# Mutating a minibinder against a DUF2262 protein

The target is a DUF2262 domain-containing protein from Bacteroidota: MKKELANPPSNERDRELWMQHGAGYIIFENIRKYAIDRLPAEIDENLREAHLKTIDNTIYGMMMQMDGIFDPLENENYHLALQTTIVLYEDGEVIEELNTLDGDGMCMGFHGWMENDFGNDEIVNH

The starting design is a 65-residue minibinder: MTEKEKRRLTAKKRREAFKQFWKALRAGDKEKALEILEQGKKDGLYDSPFVRPDESAQYLLNLYD

Computed backbone of the complex, before any changes:
Amino acid sequence: MKKELANPPSNERDRELWMQHGAGYIIFENIRKYAIDRLPAEIDENLREAHLKTIDNTIYGMMMQMDGIFDPLENENYHLALQTTIVLYEDGEVIEELNTLDGDGMCMGFHGWMENDFGNDEIVNH
Amino acid sequence: MTEKEKRRLTAKKRREAFKQFWKALRAGDKEKALEILEQGKKDGLYDSPFVRPDESAQYLLNLYD
């Protein structure tokens, strides 16, 4: 089913929170859903629960990476960073960006997203 | 300092606290992980509508236990 993005909040801080919840929604609807859909339909319930834990641990590790929590991959002179930016477009033009390093913590949002809580402002139209 | 700059500074401090959470959890030191949580609360690191009170650090303790 195709989902339609709700309009962004007008308030700058509300929009910043909304963009981060939107990123969580995208990850859960695409990456998490893909992984769960790959499980056999007729799987033992205990085995299903173990796979779900592995899937969710993996997604949480991705959130930790987006938040910059892991030690850098570096030597005396160089470091390699994998960074994530949430980008909001209006009519094909970038109007706002948020590097997740500067956000409220993807790890912190994960807890609500696991319970289908994507904040006070709708991500998608119903 | 603007509110946006304050949020960026808080994000940096929170990130450092979570690095120490992670290290404590990997070392099996749950008491240290709880101390880091309590200090973070005192420092206001979790003062955001994005963060559920009392669940985030406990979730970290349980997720990678």

The target site mixes nonpolar residues (Leu17, Tyr60, Met64, Ile69, Met108, Trp113) with acidic ones (Glu12, Glu16, Asp102, Asp104, Glu115). The binder meets it with helix 1, helix 3 and the loop preceding helix 3.

All structures and changes in binding here are computed, not measured. Each mutant is made from, and compared with, the current lead, meaning the best binder design so far.

## Arg14 to Glu

Q: In helix 1, binder Arg14 hydrogen-bonds to the backbone of target Gly103 and Asp104. Is mutation to Glu predicted to be enhancing, neutral or detrimental for affinity?

A: Strongly detrimental, so the starting design stays. Glu14 makes no steady contact, and binder Arg7 shifts its salt bridging from target Glu12 and Glu16 to Asp104. A carboxylate cannot replace arginine as a hydrogen-bond donor, and this acidic patch probably repels it.

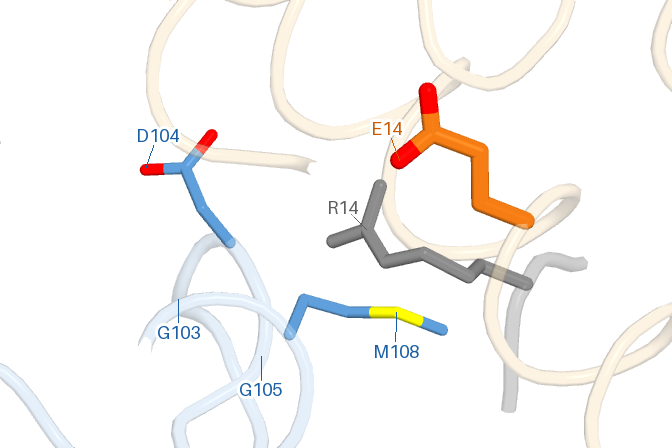
Arg14 to Glu, with the old side chain gray, the new one orange, and target Gly103, Asp104, Gly105 and Met108 blue. Throughout, dashed lines are the polar contacts of just the one model drawn; the text goes by what most predictions agree on, which may be fewer bonds.

## Lys4 to Glu and Pro49 to Asp

Q: Binder Lys4, in helix 1, grazes target Glu12 and Glu16, while the binder loop's Pro49 rests on target Leu17. With Glu4 and Asp49, how should binding compare with the current lead's?

A: It is predicted to be weaker, and both mutations are dropped. Glu4 has no stable partner, Asp49 still meets target Leu17, and salt bridges to target Glu12 and Glu115 disappear elsewhere. Added negative charge plausibly suits this surface poorly, though neither mutation can be singled out.

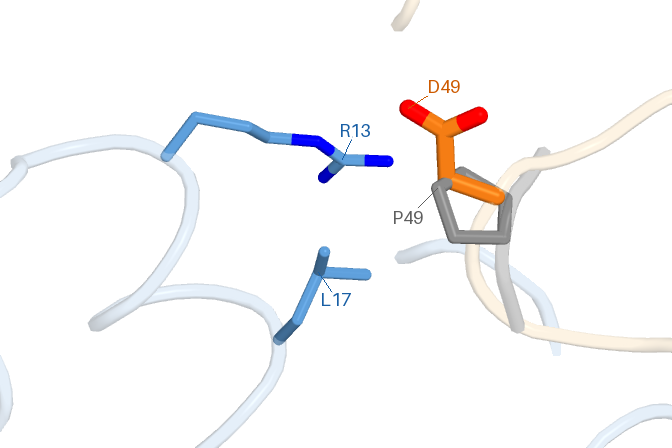
Pro49 to Asp, beside target Arg13 and Leu17.

## Phe50 to Met

Q: Phe50, in the binder loop, occupies a pocket lined by target Leu17, Gln20, His21, Asp104, Gly105, Met108, Gly109 and Trp113. Is a Met mutant likely to gain or lose affinity?

A: It is predicted to gain, and becomes the current lead. Met50 retains contact with target Gln20, His21, Asp104, Gly109 and Trp113. It adds no partner, so perhaps a flexible nonpolar chain simply fits more comfortably than a rigid ring.

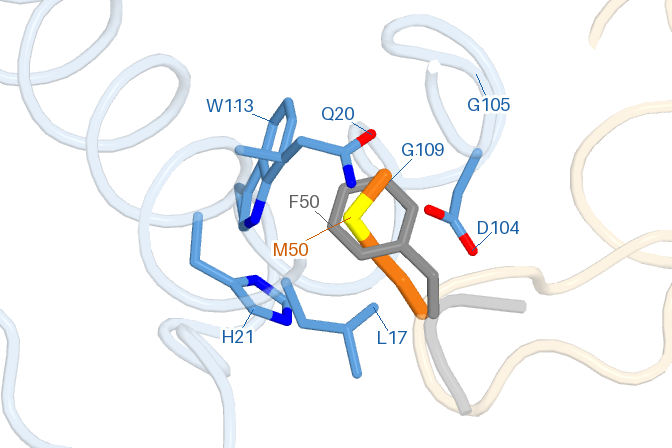
Phe50 to Met, among target Gln20, His21, Asp104 and Trp113.

## Arg8 to Lys and Glu55 to Gln

Q: Binder Arg8, in helix 1, pairs with target Glu16 and touches Asp102. Binder Glu55, in helix 3, lies against target His111, near the like-charged Glu115. Are Lys8 and Gln55 together enhancing, neutral or detrimental?

A: Neutral in the prediction, and neither is kept. Lys8 forms its salt bridge with target Asp102 instead, and Gln55 stays against target His111. Any benefit from relieving repulsion may be small or offset.

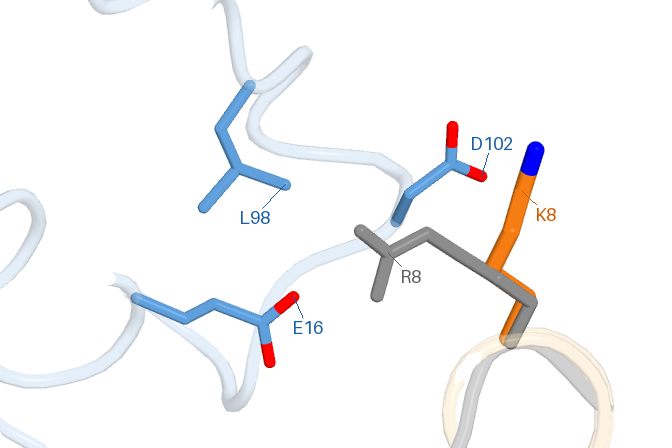
Arg8 to Lys, near target Glu16, Leu98 and Asp102.

## Gly40 to Ala

Q: Binder Gly40, in helix 2, has no lasting target contact. How does an Ala mutant compare with the current lead?

A: Its modelled binding is about the same, and Gly stays. Ala40 is also away from the interface, which probably explains the result. Binder Met50 loses touch with target Trp113 at no evident cost.

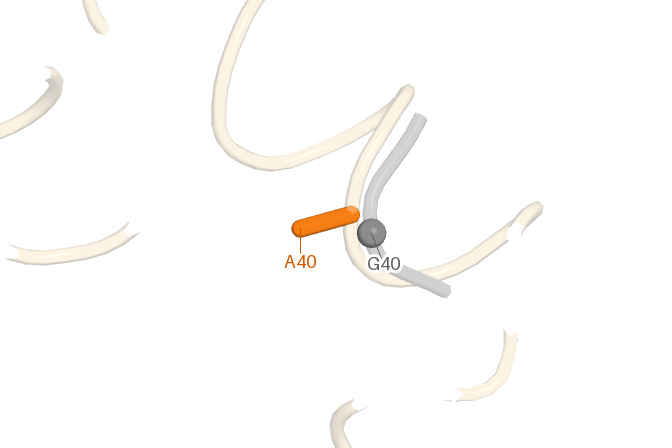
Gly40 to Ala, with no target residue close enough to draw.

## Met50 to Ala

Q: Binder Met50 nestles among target Gln20, His21, Asp104, Gly109 and Trp113. Is shortening it to Ala likely to raise or lower affinity?

A: Predicted affinity falls, so Met stays. Ala50 only brushes the pocket's lining, and its methyl group presumably leaves too much space unfilled.

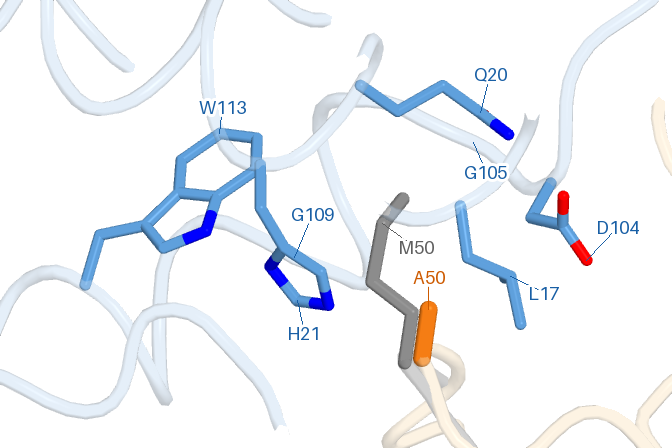
Met50 to Ala, among target Leu17, His21, Asp104 and Trp113.

## Met50 to His

Q: Binder Met50, which reaches target Gln20 and Trp113 in that pocket, becomes His. Is this enhancing, neutral or detrimental?

A: Detrimental to computed affinity, and the mutant is set aside. His50 touches target Leu17, His21 and Gly119, giving up Gln20, Asp104, Gly109 and Trp113. A stiff, polar ring seems unable to settle where methionine does.

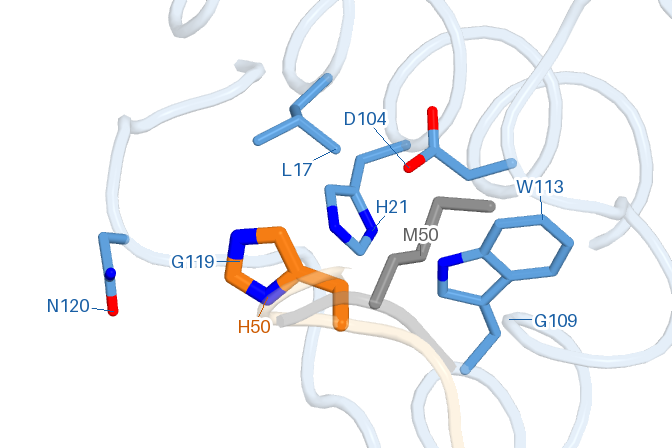
Met50 to His, with target Leu17, His21, Trp113 and Gly119.

## Pro49 to Ile and Ser56 to Lys

Q: Binder Pro49 touches target Leu17, and binder Ser56, in helix 3, hydrogen-bonds to target His111. How does a mutant with Ile49 and Lys56 bind relative to the current lead?

A: Far more weakly, by prediction, so neither is retained. Ile49 still touches target Leu17, but Lys56 lies against target Met108 without the bonds to His111. Binder Arg52 and Glu55 also lose that histidine. A long lysine may crowd a close junction, although losing proline's rigidity could contribute too.

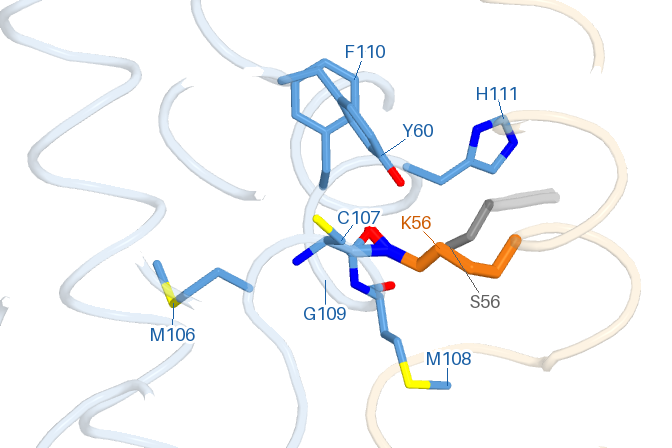
Ser56 to Lys, near target Tyr60, Met108 and His111.

## Val51 to Gln

Q: In the binder loop, Val51 sits against target Asp104 and Met108. Is a Gln mutant likely to gain or lose affinity?

A: A gain is predicted, and Gln51 joins Met50 in the current lead. It preserves both contacts and adds a hydrogen bond to the backbone of target Asp104. The likely advantage is an amide that can engage a polar group, which valine's side chain cannot.

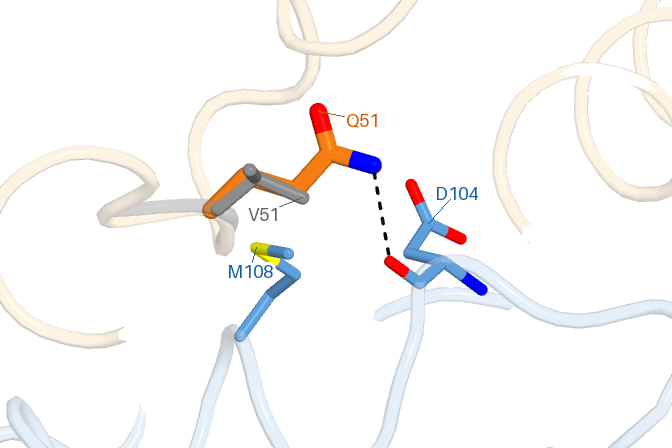
Val51 to Gln, beside target Asp104 and Met108.

## Met50 to Asn

Q: Binder Met50 still contacts target Gln20, His21, Asp104, Gly109 and Trp113. Is mutation to Asn enhancing, neutral or detrimental?

A: Severely detrimental to predicted binding, so Met remains. Asn50 reaches only target Leu17 and His21. A short, polar side chain probably fills the pocket poorly and is costly to remove from water.

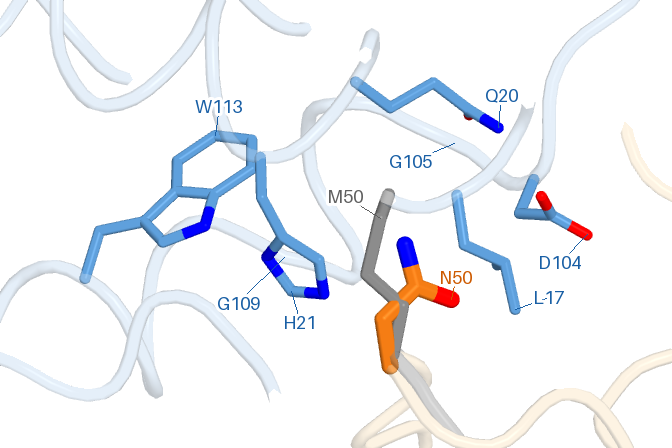
Met50 to Asn, among target Leu17, Gln20, His21 and Trp113.

## Lys19 to Arg

Q: Binder Lys19, in helix 1, leans on target Ile69. How does an Arg mutant bind compared with the current lead?

A: About equally in the model, and Lys stays. Arg19 adds hydrogen bonds to the backbone of target Ile69 and Phe70, plus a salt bridge with Asp71. Such bonds may barely repay the loss of water and side-chain freedom.

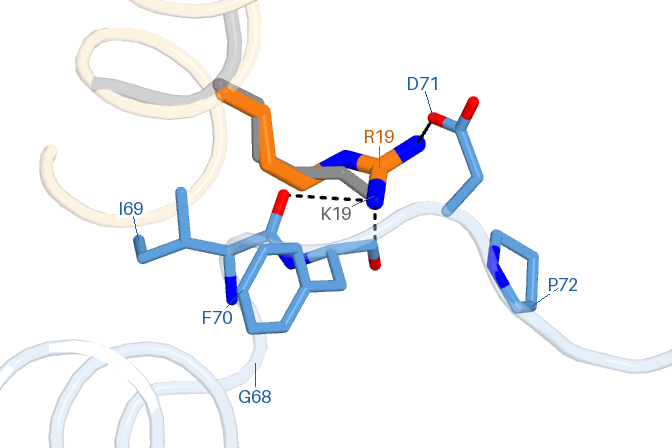
Lys19 to Arg, beside target Ile69, Phe70 and Asp71.

## Lys4 to Ile

Q: Binder Lys4 only skims target Glu12 and Glu16. Is an Ile mutant likely to gain or lose affinity?

A: Likely neither: predicted affinity holds, and the current lead is unchanged. Ile4 rests against target Glu12, a contact that appears too peripheral to matter much.

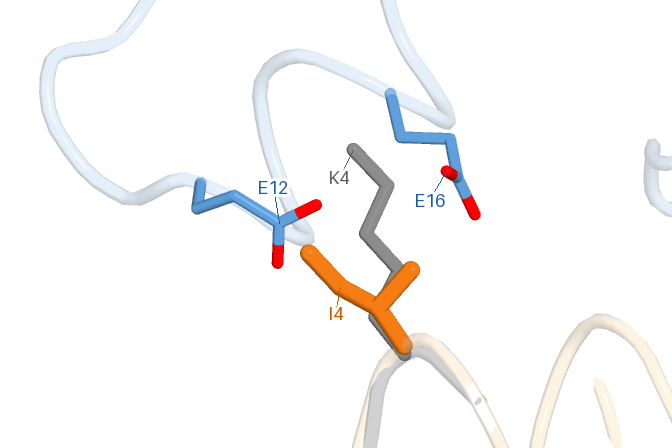
Lys4 to Ile, near target Glu12 and Glu16.

## Lys19 to Gln

Q: Binder Lys19, lying against target Ile69, becomes Gln. Is this enhancing, neutral or detrimental?

A: Neutral for computed affinity, and it is not adopted. Gln19 keeps touching target Ile69 and hydrogen-bonds to the backbone of Gly68, while binder Trp22 picks up target Phe70. Positive charge seems dispensable here.

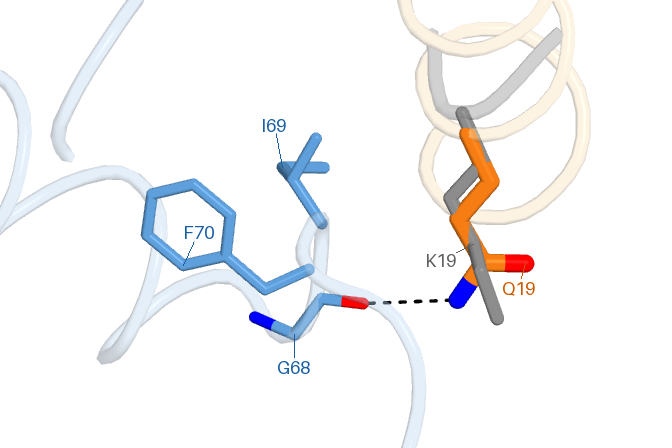
Lys19 to Gln, beside target Gly68, Ile69 and Phe70.

## Leu60 to Val

Q: In helix 3, binder Leu60 presses against target Tyr60 and Met64. How does a Val mutant compare with the current lead?

A: It is expected to bind more weakly, so Leu stays. Val60 touches target Tyr60 but no longer Met64. Shorter reach is the likely cause, and valine's lower preference for helices may add to it.

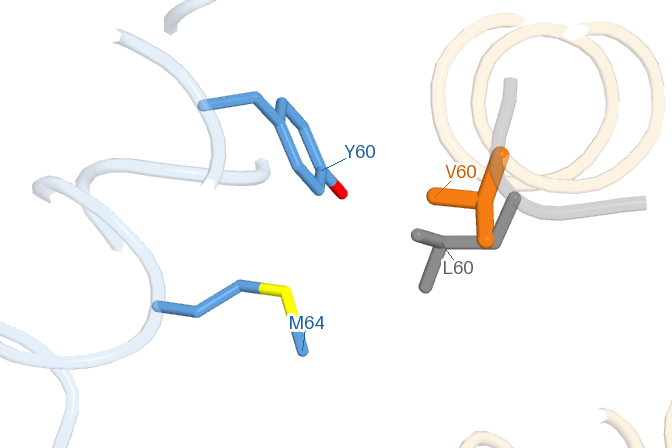
Leu60 to Val, against target Tyr60 and Met64.

## Ala17 to Ser and Tyr59 to Trp

Q: Binder Ala17, in helix 1, has no steady target partner. Binder Tyr59, in helix 3, hydrogen-bonds to target Asp56 and Asn57 and touches Tyr60, Phe110 and His111. Is a mutant with Ser17 and Trp59 likely to gain or lose affinity?

A: It gains in the prediction and becomes the current lead. Ser17 remains out of contact. Trp59 lies against all those target residues and keeps a hydrogen bond to Asn57, while binder Ser56 gains one to target Tyr60. Helix 3 may sit better, but neither mutation is tested alone, so the credit belongs to the pair.

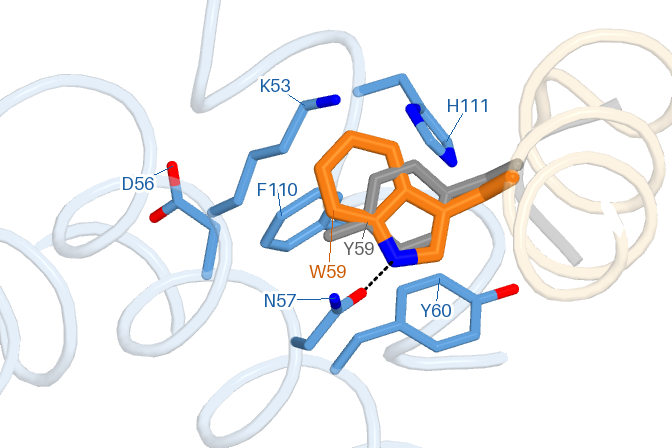
Tyr59 to Trp, among target Asp56, Asn57, Tyr60, Phe110 and His111.

## Lys19 to Met and Met50 to Tyr

Q: Binder Lys19 touches target Ile69, and binder Met50 fills the pocket around target His21 and Trp113. Are Met19 and Tyr50 together enhancing, neutral or detrimental?

A: Detrimental, as modelled, and both are discarded. Met19 still meets target Ile69. Tyr50 contacts the pocket widely and bonds to the backbone of target Gly105, but binder Arg14 and Ser48 lose hydrogen bonds to target Asp104, and Ser48 also to target Arg13. Since position 19 tolerates other changes, the likelier cause is the ring displacing its neighbours, though this is not isolated.

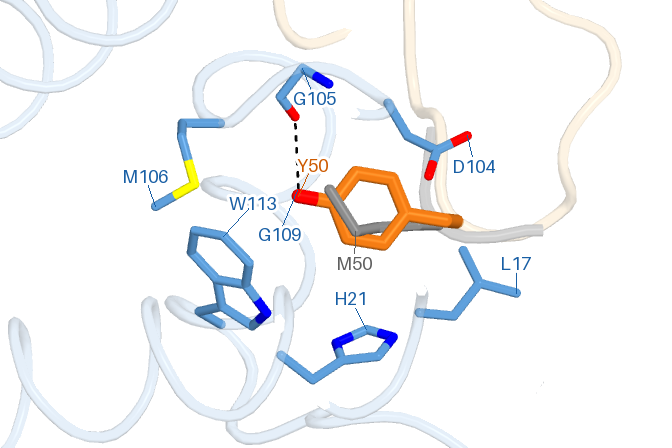
Met50 to Tyr, among target His21, Asp104, Gly105 and Trp113.

## Trp59 to Thr

Q: Binder Trp59 spans target Asp56, Asn57, Tyr60, Phe110 and His111. How does a Thr mutant bind compared with the current lead?

A: Predicted binding is about the same, and Trp stays. Thr59 touches target Tyr60 and hydrogen-bonds to His111, while binder Ser56 loses its backbone bond to that histidine. The new bond may offset lost packing. Either way, ring size alone is an unconvincing explanation for the earlier gain.

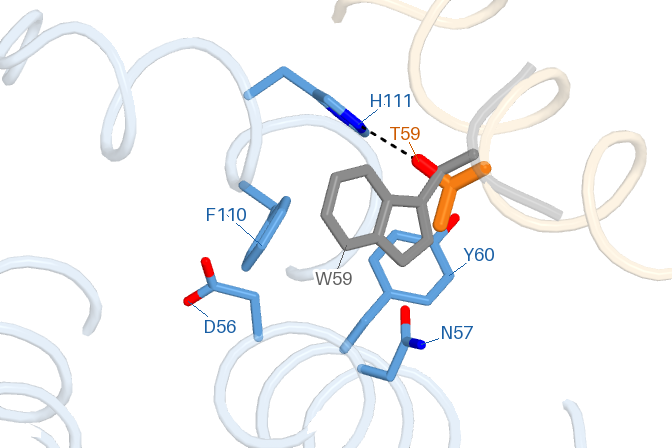
Trp59 to Thr, near target Asn57, Tyr60 and His111.

## What this target wants from a binder

The best design carries Ala17 to Ser, Phe50 to Met, Val51 to Gln and Tyr59 to Trp, and is predicted to bind far better than the start: MTEKEKRRLTAKKRRESFKQFWKALRAGDKEKALEILEQGKKDGLYDSPMQRPDESAQWLLNLYD

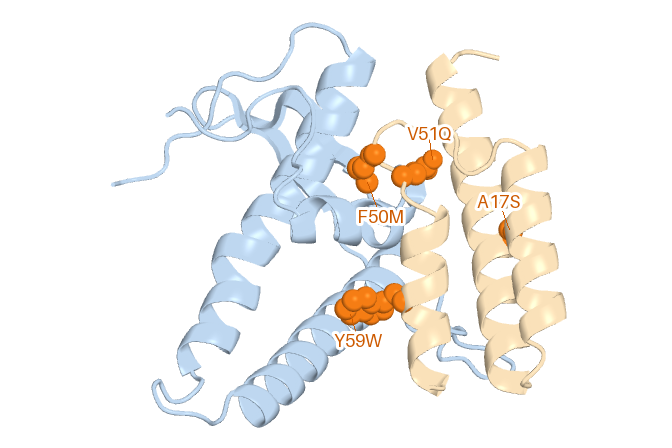
The final complex, with the target pale blue, the binder pale orange and the mutated side chains as orange spheres.

In the binder loop, the predictions favor a long, flexible, nonpolar side chain at position 50, where Met does better than the small, polar and aromatic alternatives tried. They also favor hydrogen bonds to the backbone around target Asp104, supplied by binder Arg14 and Gln51.

In helix 3, they favor Leu at position 60, long enough to reach target Met64, and probably a small hydrogen-bonding residue such as Ser at 56. With Ser17 present, binder position 59 accepts either Trp or Thr. Binder Phe18 and Trp22 cover the nonpolar patch around target Ile69, though their importance is untested, while extra contacts from binder positions 4 and 19 bring no clear predicted gain.

The predictions argue against adding negative charge near the target's acidic residues, especially at binder position 14, against shortening the nonpolar side chains at 50 and 60, and against combining Ile49 with Lys56.